Minibinder substitutions against Immunity protein 50

The target was Immunity protein 50 from Paenibacillaceae, or possibly one domain of it.

Target sequence: MFGNFYFGGYSEYRELKNSLTRLFQNVEIIEENNKLTVPCDGFTLSINEGGPGTMFASEDYNIELKFCCYIDIISSYSHWADDLMVFIGKLINGMDGDCLLELNDKPILMRKNSVITVDDKKLNGSVEFPFHGLGLSYQVGDII

The starting binder was an 87-residue minibinder: NDDDEDDDELLIRLIDIKQYISWLWREVRYGVRRKLKVDVEAIIEAIRELQEEVRELLRENPNFSDILNEMLEYVERIIDEIRELFQ

Backbone model:
Amino acid sequence: MFGNFYFGGYSEYRELKNSLTRLFQNVEIIEENNKLTVPCDGFTLSINEGGPGTMFASEDYNIELKFCCYIDIISSYSHWADDLMVFIGKLINGMDGDCLLELNDKPILMRKNSVITVDDKKLNGSVEFPFHGLGLSYQVGDII
Amino acid sequence: NDDDEDDDELLIRLIDIKQYISWLWREVRYGVRRKLKVDVEAIIEAIRELQEEVRELLRENPNFSDILNEMLEYVERIIDEIRELFQ
């Protein structure tokens, strides 16, 4: 299982790195070739500026995205989804731009014009996805 | 430790390969959604080059054969999904 979190928000790579360091002081961050790798218990993140995935996602949803966070999910870790929501919520709260979260290439969360929409219909589980872990206000709707 | 640094380098490289495959897969989905011409053969060739890189990593790192073989299986599944979309 994998995810992609795309986000805009104006900062150069250096400002993103500084923000991640401030937001996640107890997490190892490995930097190589303008890419940040963040190995967590439930997933590993790979964060970079640009790339064709970011461009395609921007065009698909008509939003400005600049950075990509690839999420390599360890699905056997039972709290991976809760931990991911806490991480995403902190990152979203620390920036103003639009964003898009996909799991297995399906859009499940989007911030557009300061409105967070979650799409729980694309999650084929019987257990509710822990969106409330974002710690932010959101609406439920379809992301097309 | 030098061994820890070598393990970190392998982890980073595997994630880079996975991310690049996800970008190629997204290019396929974008083309299908927009009804654009997709050069399926070129995309499959790019994925097979990454698959060969994983095979080289397996030869160099036999201690990690389980994770590297899982990755080879993942890559083959992605190729099969692309072919199904265009058949």

The target's site spanned strands carrying F2, K35, T44, Y70, D72 and E102, a helical stretch from P52 to Y61, and loop residues including D105. The binder lay across it with its first helix. All structures and binding outcomes here came from computation, and none was measured. Each candidate was made from the best design so far, called the working design, and compared with it.

The first candidate carried W25->H and Y30->H, which in the model left the binder far better at binding. H25 kept the tryptophan's hydrogen bond to target D105. H30 still touched target F56 and bonded to E59, and it also reached D60. A compact ring able to donate hydrogen bonds plausibly suited this acidic patch, though neither substitution was tested alone. This became the working design.

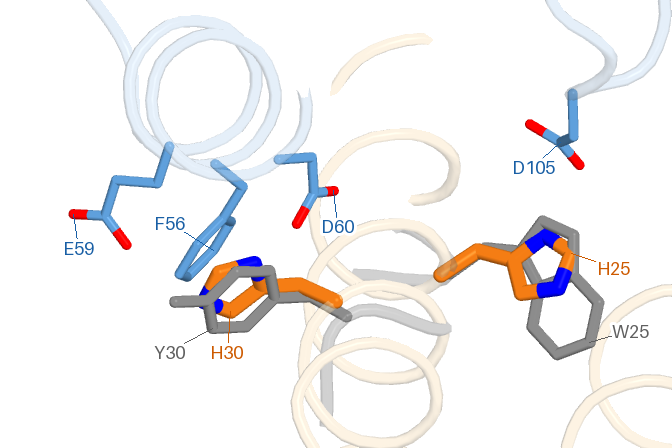
Y30->H and W25->H near target F56, E59, D60 and D105, with old side chains gray, new ones orange and target residues blue. Dashes in these pictures mark polar contacts in a single prediction; the description keeps to bonds found in a majority of the models.

With K18->Y and H25->D, the binder was expected to bind far less avidly, and the model could not place it reliably. K18 had formed a salt bridge with target D72, and H25 a hydrogen bond with target D105. Removing a positive charge beside one aspartate and adding a negative charge beside another could each have hurt.

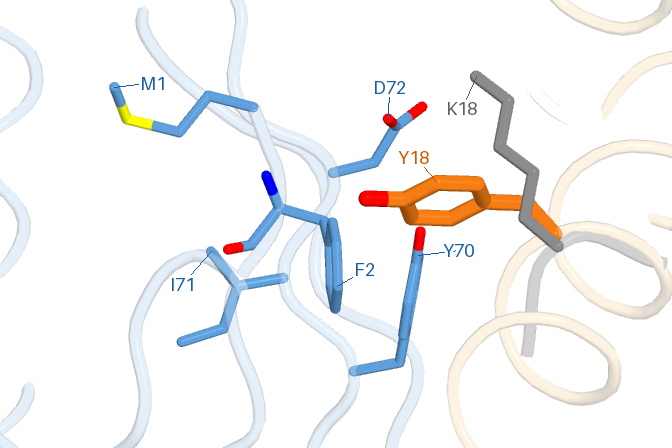
K18->Y laid onto the earlier pose, near target F2, Y70 and D72.

The Q19->N and R34->E variant was predicted to bind far less avidly, and its position was uncertain. Q19 had hydrogen-bonded to target K35 and N48, which the shorter asparagine might not reach. R34 had bonded to the backbone of target E59, where glutamate would bring an acid into acidic surroundings.

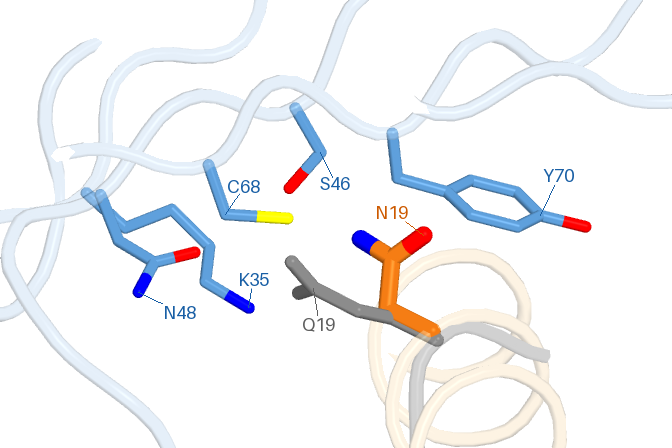
Q19->N laid onto the earlier pose, near target K35, S46, N48 and Y70.

Modeling suggested that R29->N with H30->L cost much of the binder's affinity, and no dependable complex emerged. R29 had paired with target E102 and D105, while H30 had hydrogen-bonded to target E59 and D60. Asparagine lacks the charge and leucine's side chain cannot form hydrogen bonds, but the two effects could not be separated.

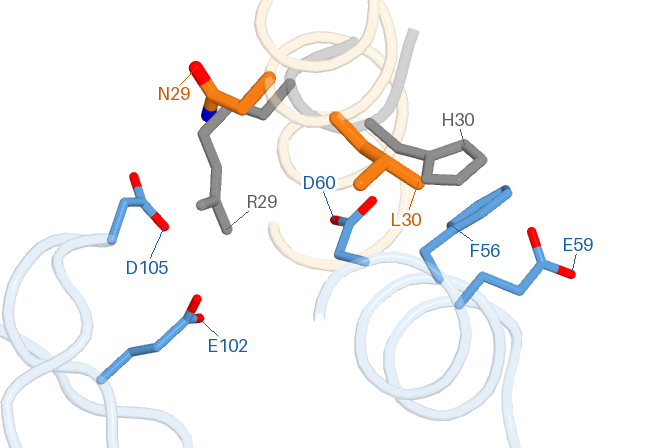
H30->L and R29->N laid onto the earlier pose, near target F56, E59, D60, E102 and D105.

In the model, D16->N with R33->Y appeared to worsen binding. N16 still touched target K35 but lost the salt bridge. Y33 rested against target D60, without the arginine's salt bridge, its bonds to the D60 and I144 backbones, or its contact with Y61. Losing charge pairs at both ends of the interface probably outweighed small packing gains elsewhere.

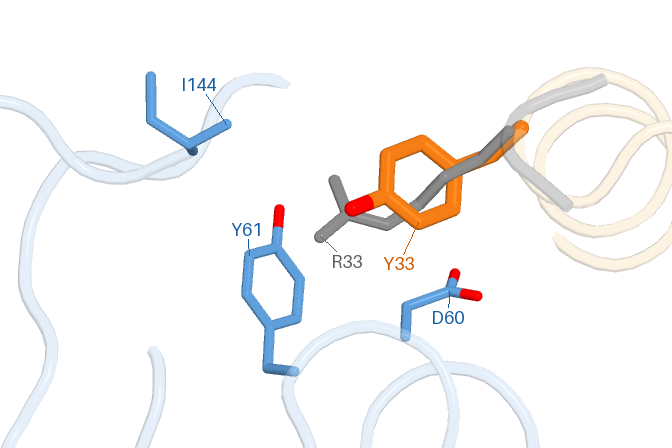
R33->Y near target D60, Y61 and I144.

The binder with K18->E and R33->I was predicted to bind far less avidly and found no convincing placement. Glutamate put a like charge where K18 had paired with target D72, and isoleucine could not reproduce R33's polar bonds to target D60. Either could have unsettled the complex.

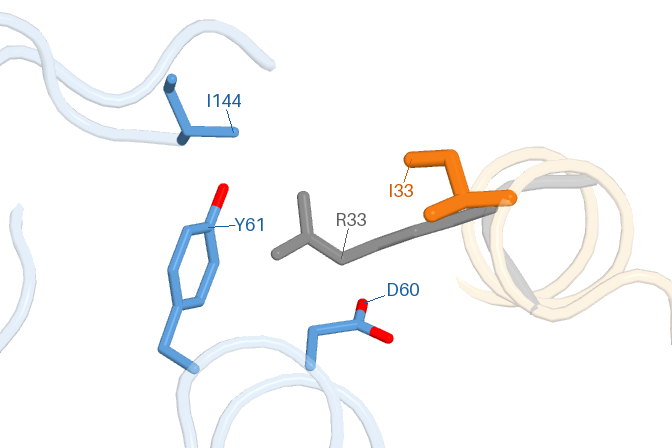
R33->I laid onto the earlier pose, near target D60, Y61 and I144.

The I15->Q and K18->L variant was predicted to bind less avidly than the working design. Q15 gained a hydrogen bond to target D72 but lost the isoleucine's contact with Y70. L18 still lay against target Y70, with no charge to offer D72. The new neutral bond apparently did not make up for the lost packing and salt bridge.

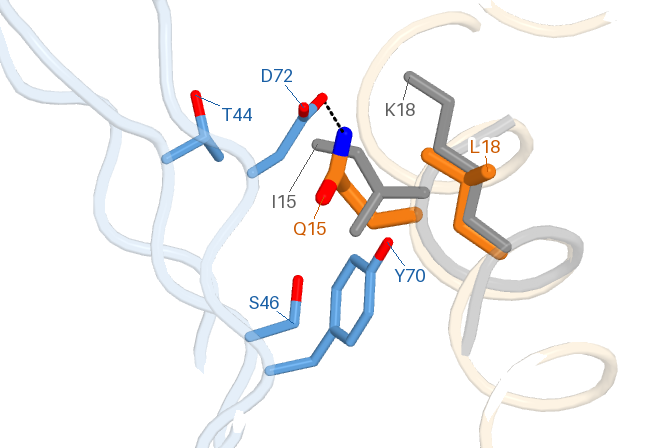
I15->Q and K18->L near target T44, Y70 and D72.

Upon K18->R and S22->G, the binder's modeled affinity fell sharply. R18 kept the lysine's contacts with target Y70 and D72, whereas G22 lost the serine's hydrogen bond to target N4 and its contact with Y70. Glycine, which leaves a gap and tends to destabilize helices, was the likelier cause, although arginine was not cleared.

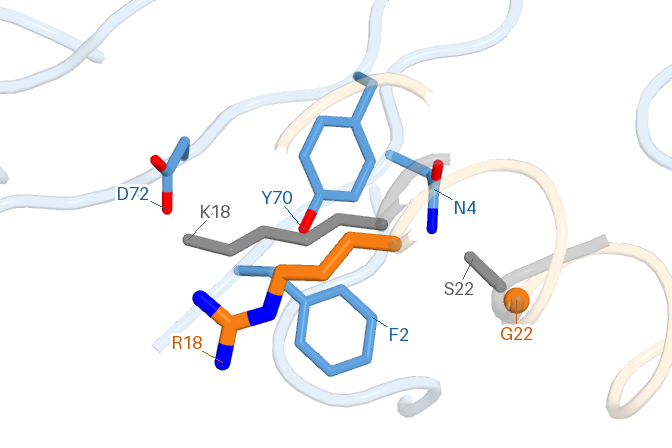
K18->R and S22->G near target F2, N4, Y70 and D72.

Together, I12->V, S22->V, W23->D and Y74->F improved binding in the model. V22 gave up the bond to target N4 and nestled against F2 and Y70, while F74, on the binder's third helix, turned a glancing contact with target F2 into a firm one. The smaller V12 kept target T37 but lost I30, and D23 kept target P52 but lost G51 and G53. Better nonpolar packing around the target's aromatic rings may explain the gain, though no substitution was isolated. All four were carried forward.

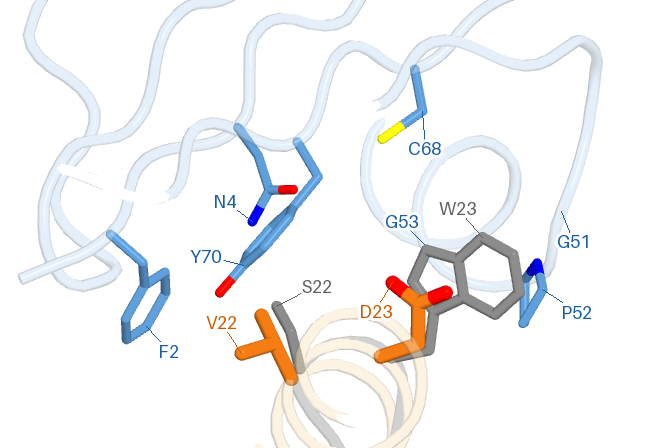
W23->D and S22->V near target F2, N4, P52, G53 and Y70.

The binder with R29->N and M71->A was expected to bind more avidly, and it became the working design. N29 hydrogen-bonded to target D105, giving up the arginine's salt bridges with E102 and D105. Meanwhile, binder R26 gained contact with D105 and binder R34 paired with target D60. Neither residue at binder position 71 touched the target steadily, so the contacts did not clearly explain the gain. The result cast suspicion on H30->L in the earlier pairing with R29->N, although the background had changed.

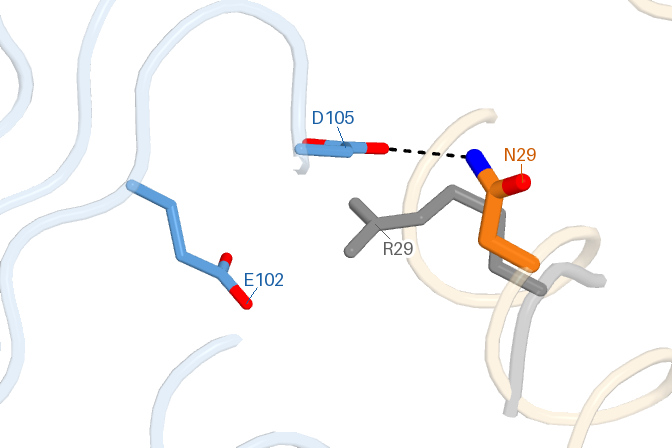
R29->N near target E102 and D105.

The R26->I and R34->K variant was likely, by prediction, to bind about as well as the working design, and was not adopted. I26 traded salt bridges with target D60 and E102 for packing against G53 and F56. K34 kept the charge pair with target D60 but lost the bond to E59's backbone. Nonpolar contact may have offset the lost polar bonds.

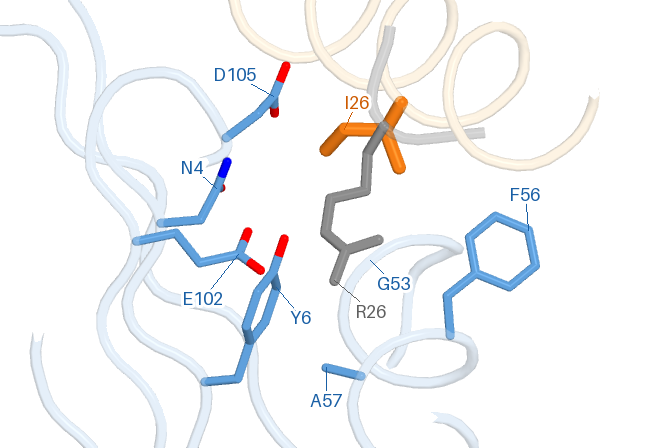
R26->I near target G53, F56, A57, E102 and D105.

Modeling suggested a large loss of affinity upon H30->V and R34->H. V30 touched only target F56, leaving E59 and D60. H34 hydrogen-bonded to target D60 in place of a salt bridge, and binder R26 lost its own pairing with D60. Weaker engagement of that aspartate was a plausible cause.

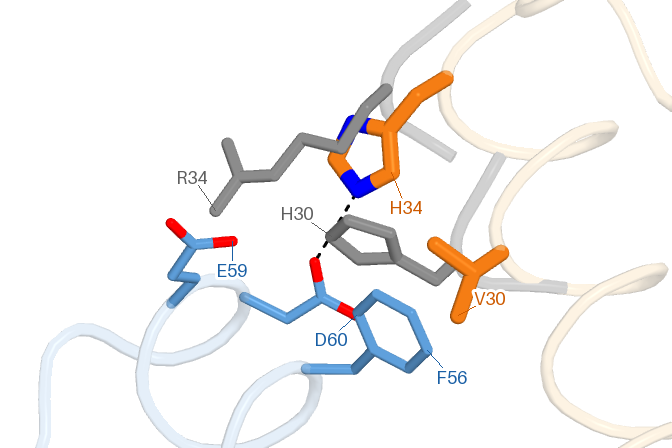
H30->V and R34->H near target F56, E59 and D60.

In this model, H30->Y with R33->K left the binder worse at binding. Y30 covered the same target residues as histidine but bonded to E59 instead of D60. K33 only grazed target D60 and Y61, where arginine had packed closely and formed a salt bridge and a backbone hydrogen bond. Positive charge alone seemed insufficient to replace arginine's longer, forked side chain, though the tyrosine may have contributed.

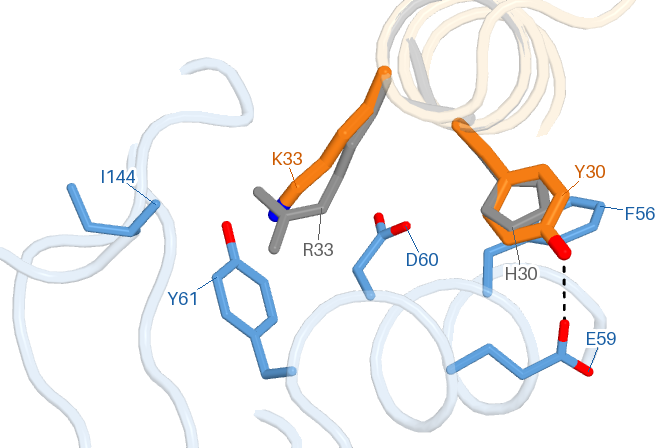
H30->Y and R33->K near target F56, E59, D60 and Y61.

With D4->V, H25->L, R26->I and R34->K, the binder was expected to bind about as avidly as the working design, which stayed in place. Binder position 4 made no lasting target contact either way. L25 left target D105 for F2, I26 left the target's acids for F56, and K34 still paired with target D60. Packing on aromatic rings again seemed to balance lost polar contacts.

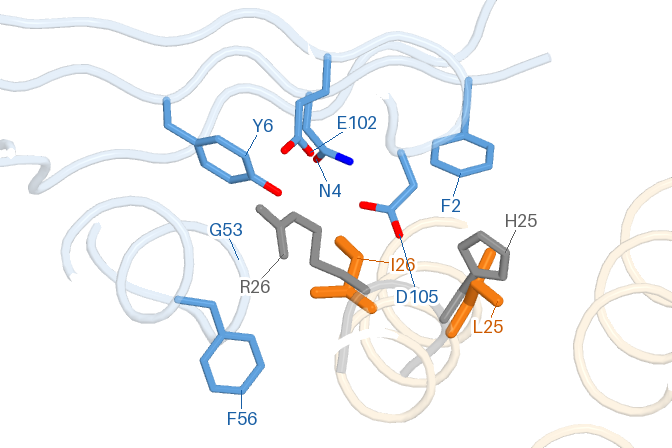
R26->I and H25->L near target F2, F56, E102 and D105.

The variant with K18->H, D23->H, N29->R and I78->H was computed to bind far less avidly. H18 kept target Y70 but lost D72, H23 shifted from target P52 to G53, and H78 put a polar ring where isoleucine had met target F2. R29 regained its salt bridges with target E102 and D105, yet these evidently could not offset the combined changes.

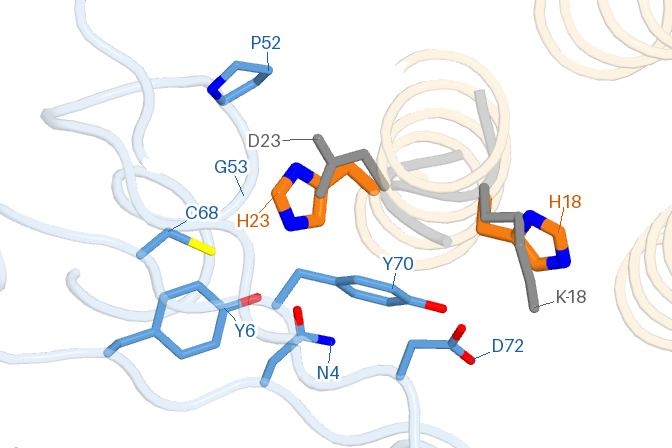
D23->H and K18->H near target P52, G53, Y70 and D72.

Upon K18->A and D23->N, the binder lost modeled affinity. N23 touched target P52 just as aspartate had, while A18 kept target Y70 but lost D72. With little else changed, the missing salt bridge was the most likely explanation.

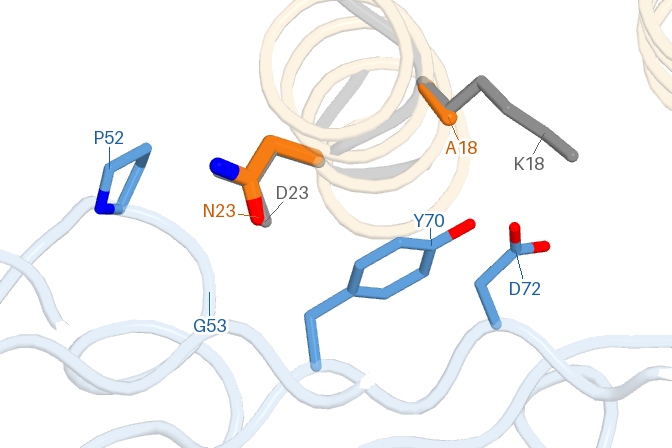
K18->A and D23->N near target P52, Y70 and D72.

D23->P with R26->Q appeared in the model to make binding far worse. P23 still touched target P52, and Q26 replaced the arginine's salt bridges with hydrogen bonds to target Y6 and D105. Binder H30 and R33 also lost some of their hold on target D60 and Y61. Since R26 had proved replaceable, proline distorting the helix was a reasonable suspect, though unconfirmed.

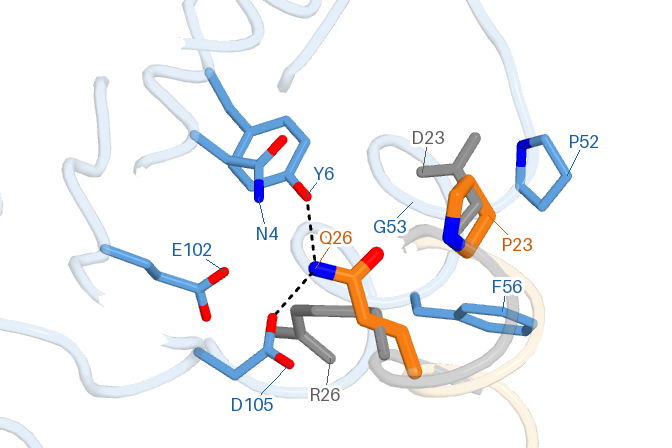
R26->Q and D23->P near target Y6, P52, E102 and D105.

The binder with Q19->V and R26->H was predicted to bind less avidly. V19 retained contact with target Y70 but lost the hydrogen bonds to K35, S46 and N48. H26 lay against target G53 and F56, much as the tolerated isoleucine had, which pointed toward the loss of Q19. Binder V22 and H25 also lost contacts, so the cause remained uncertain.

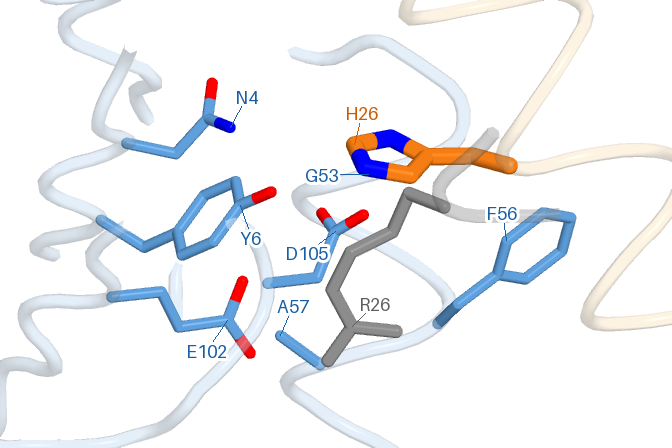
R26->H near target G53, F56, E102 and D105.

The variant with L11->F, I15->H, K18->H and H30->Y was expected to bind far less avidly, and its placement was unreliable. Binder L11 and I15 had packed around target T44, where rings might fit poorly. K18 had paired with target D72, and H30 had bonded to target D60. No single substitution could be blamed.

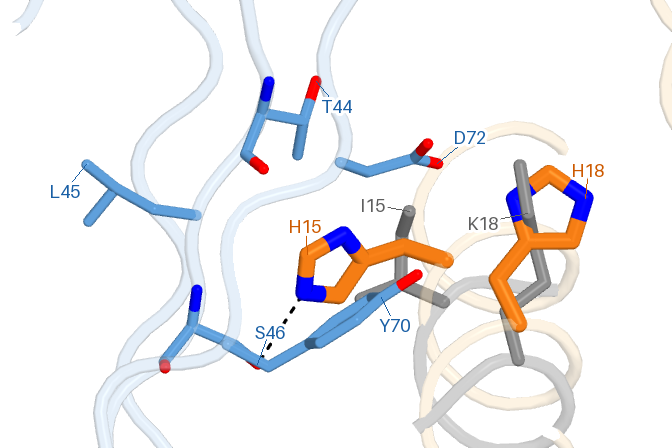
I15->H and K18->H near target T44, S46, Y70 and D72.

The best design overall carried I12->V, S22->V, W23->D, W25->H, R29->N, Y30->H, M71->A and Y74->F. It was predicted to bind far better than the starting binder, with a confidently modeled interface.

Final sequence: NDDDEDDDELLVRLIDIKQYIVDLHREVNHGVRRKLKVDVEAIIEAIRELQEEVRELLRENPNFSDILNEALEFVERIIDEIRELFQ

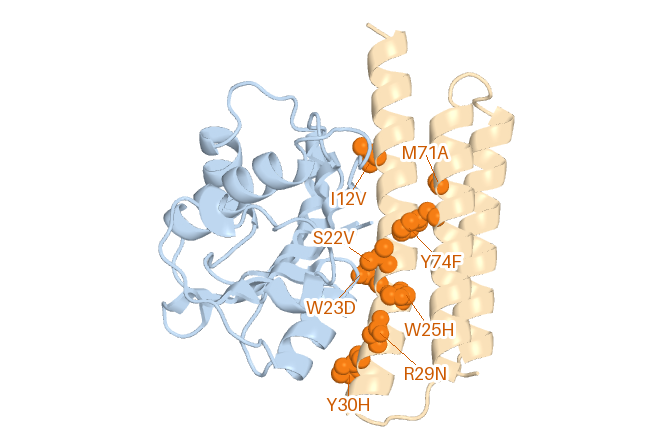
The whole final complex, with the target pale blue, the binder pale orange and side chains that differ from the start as orange spheres.

The predictions favored an intact first helix that met the target's acids with well-placed donors and its aromatic rings with nonpolar side chains. On the strands, they favored binder K18 against target D72, Q19 bonding to target K35, S46 and N48, and D16 paired with K35. They also favored aliphatic L11 and I15 around target T44, V22 against target F2 and Y70, and F74 and I78 on F2. Around target D60, the preferred binder residues were H30, R33 and a positive charge at 34. Binder positions 25 and 26 accepted either polar contacts or nonpolar packing, and neutral asparagine sufficed at 29.

The predictions disfavored candidates with acids facing the target's acids, glycine or proline within the binding helix, or replacements for binder K18, Q19, H30 or R33. Because substitutions always came in groups, these preferences for individual positions remained inferences.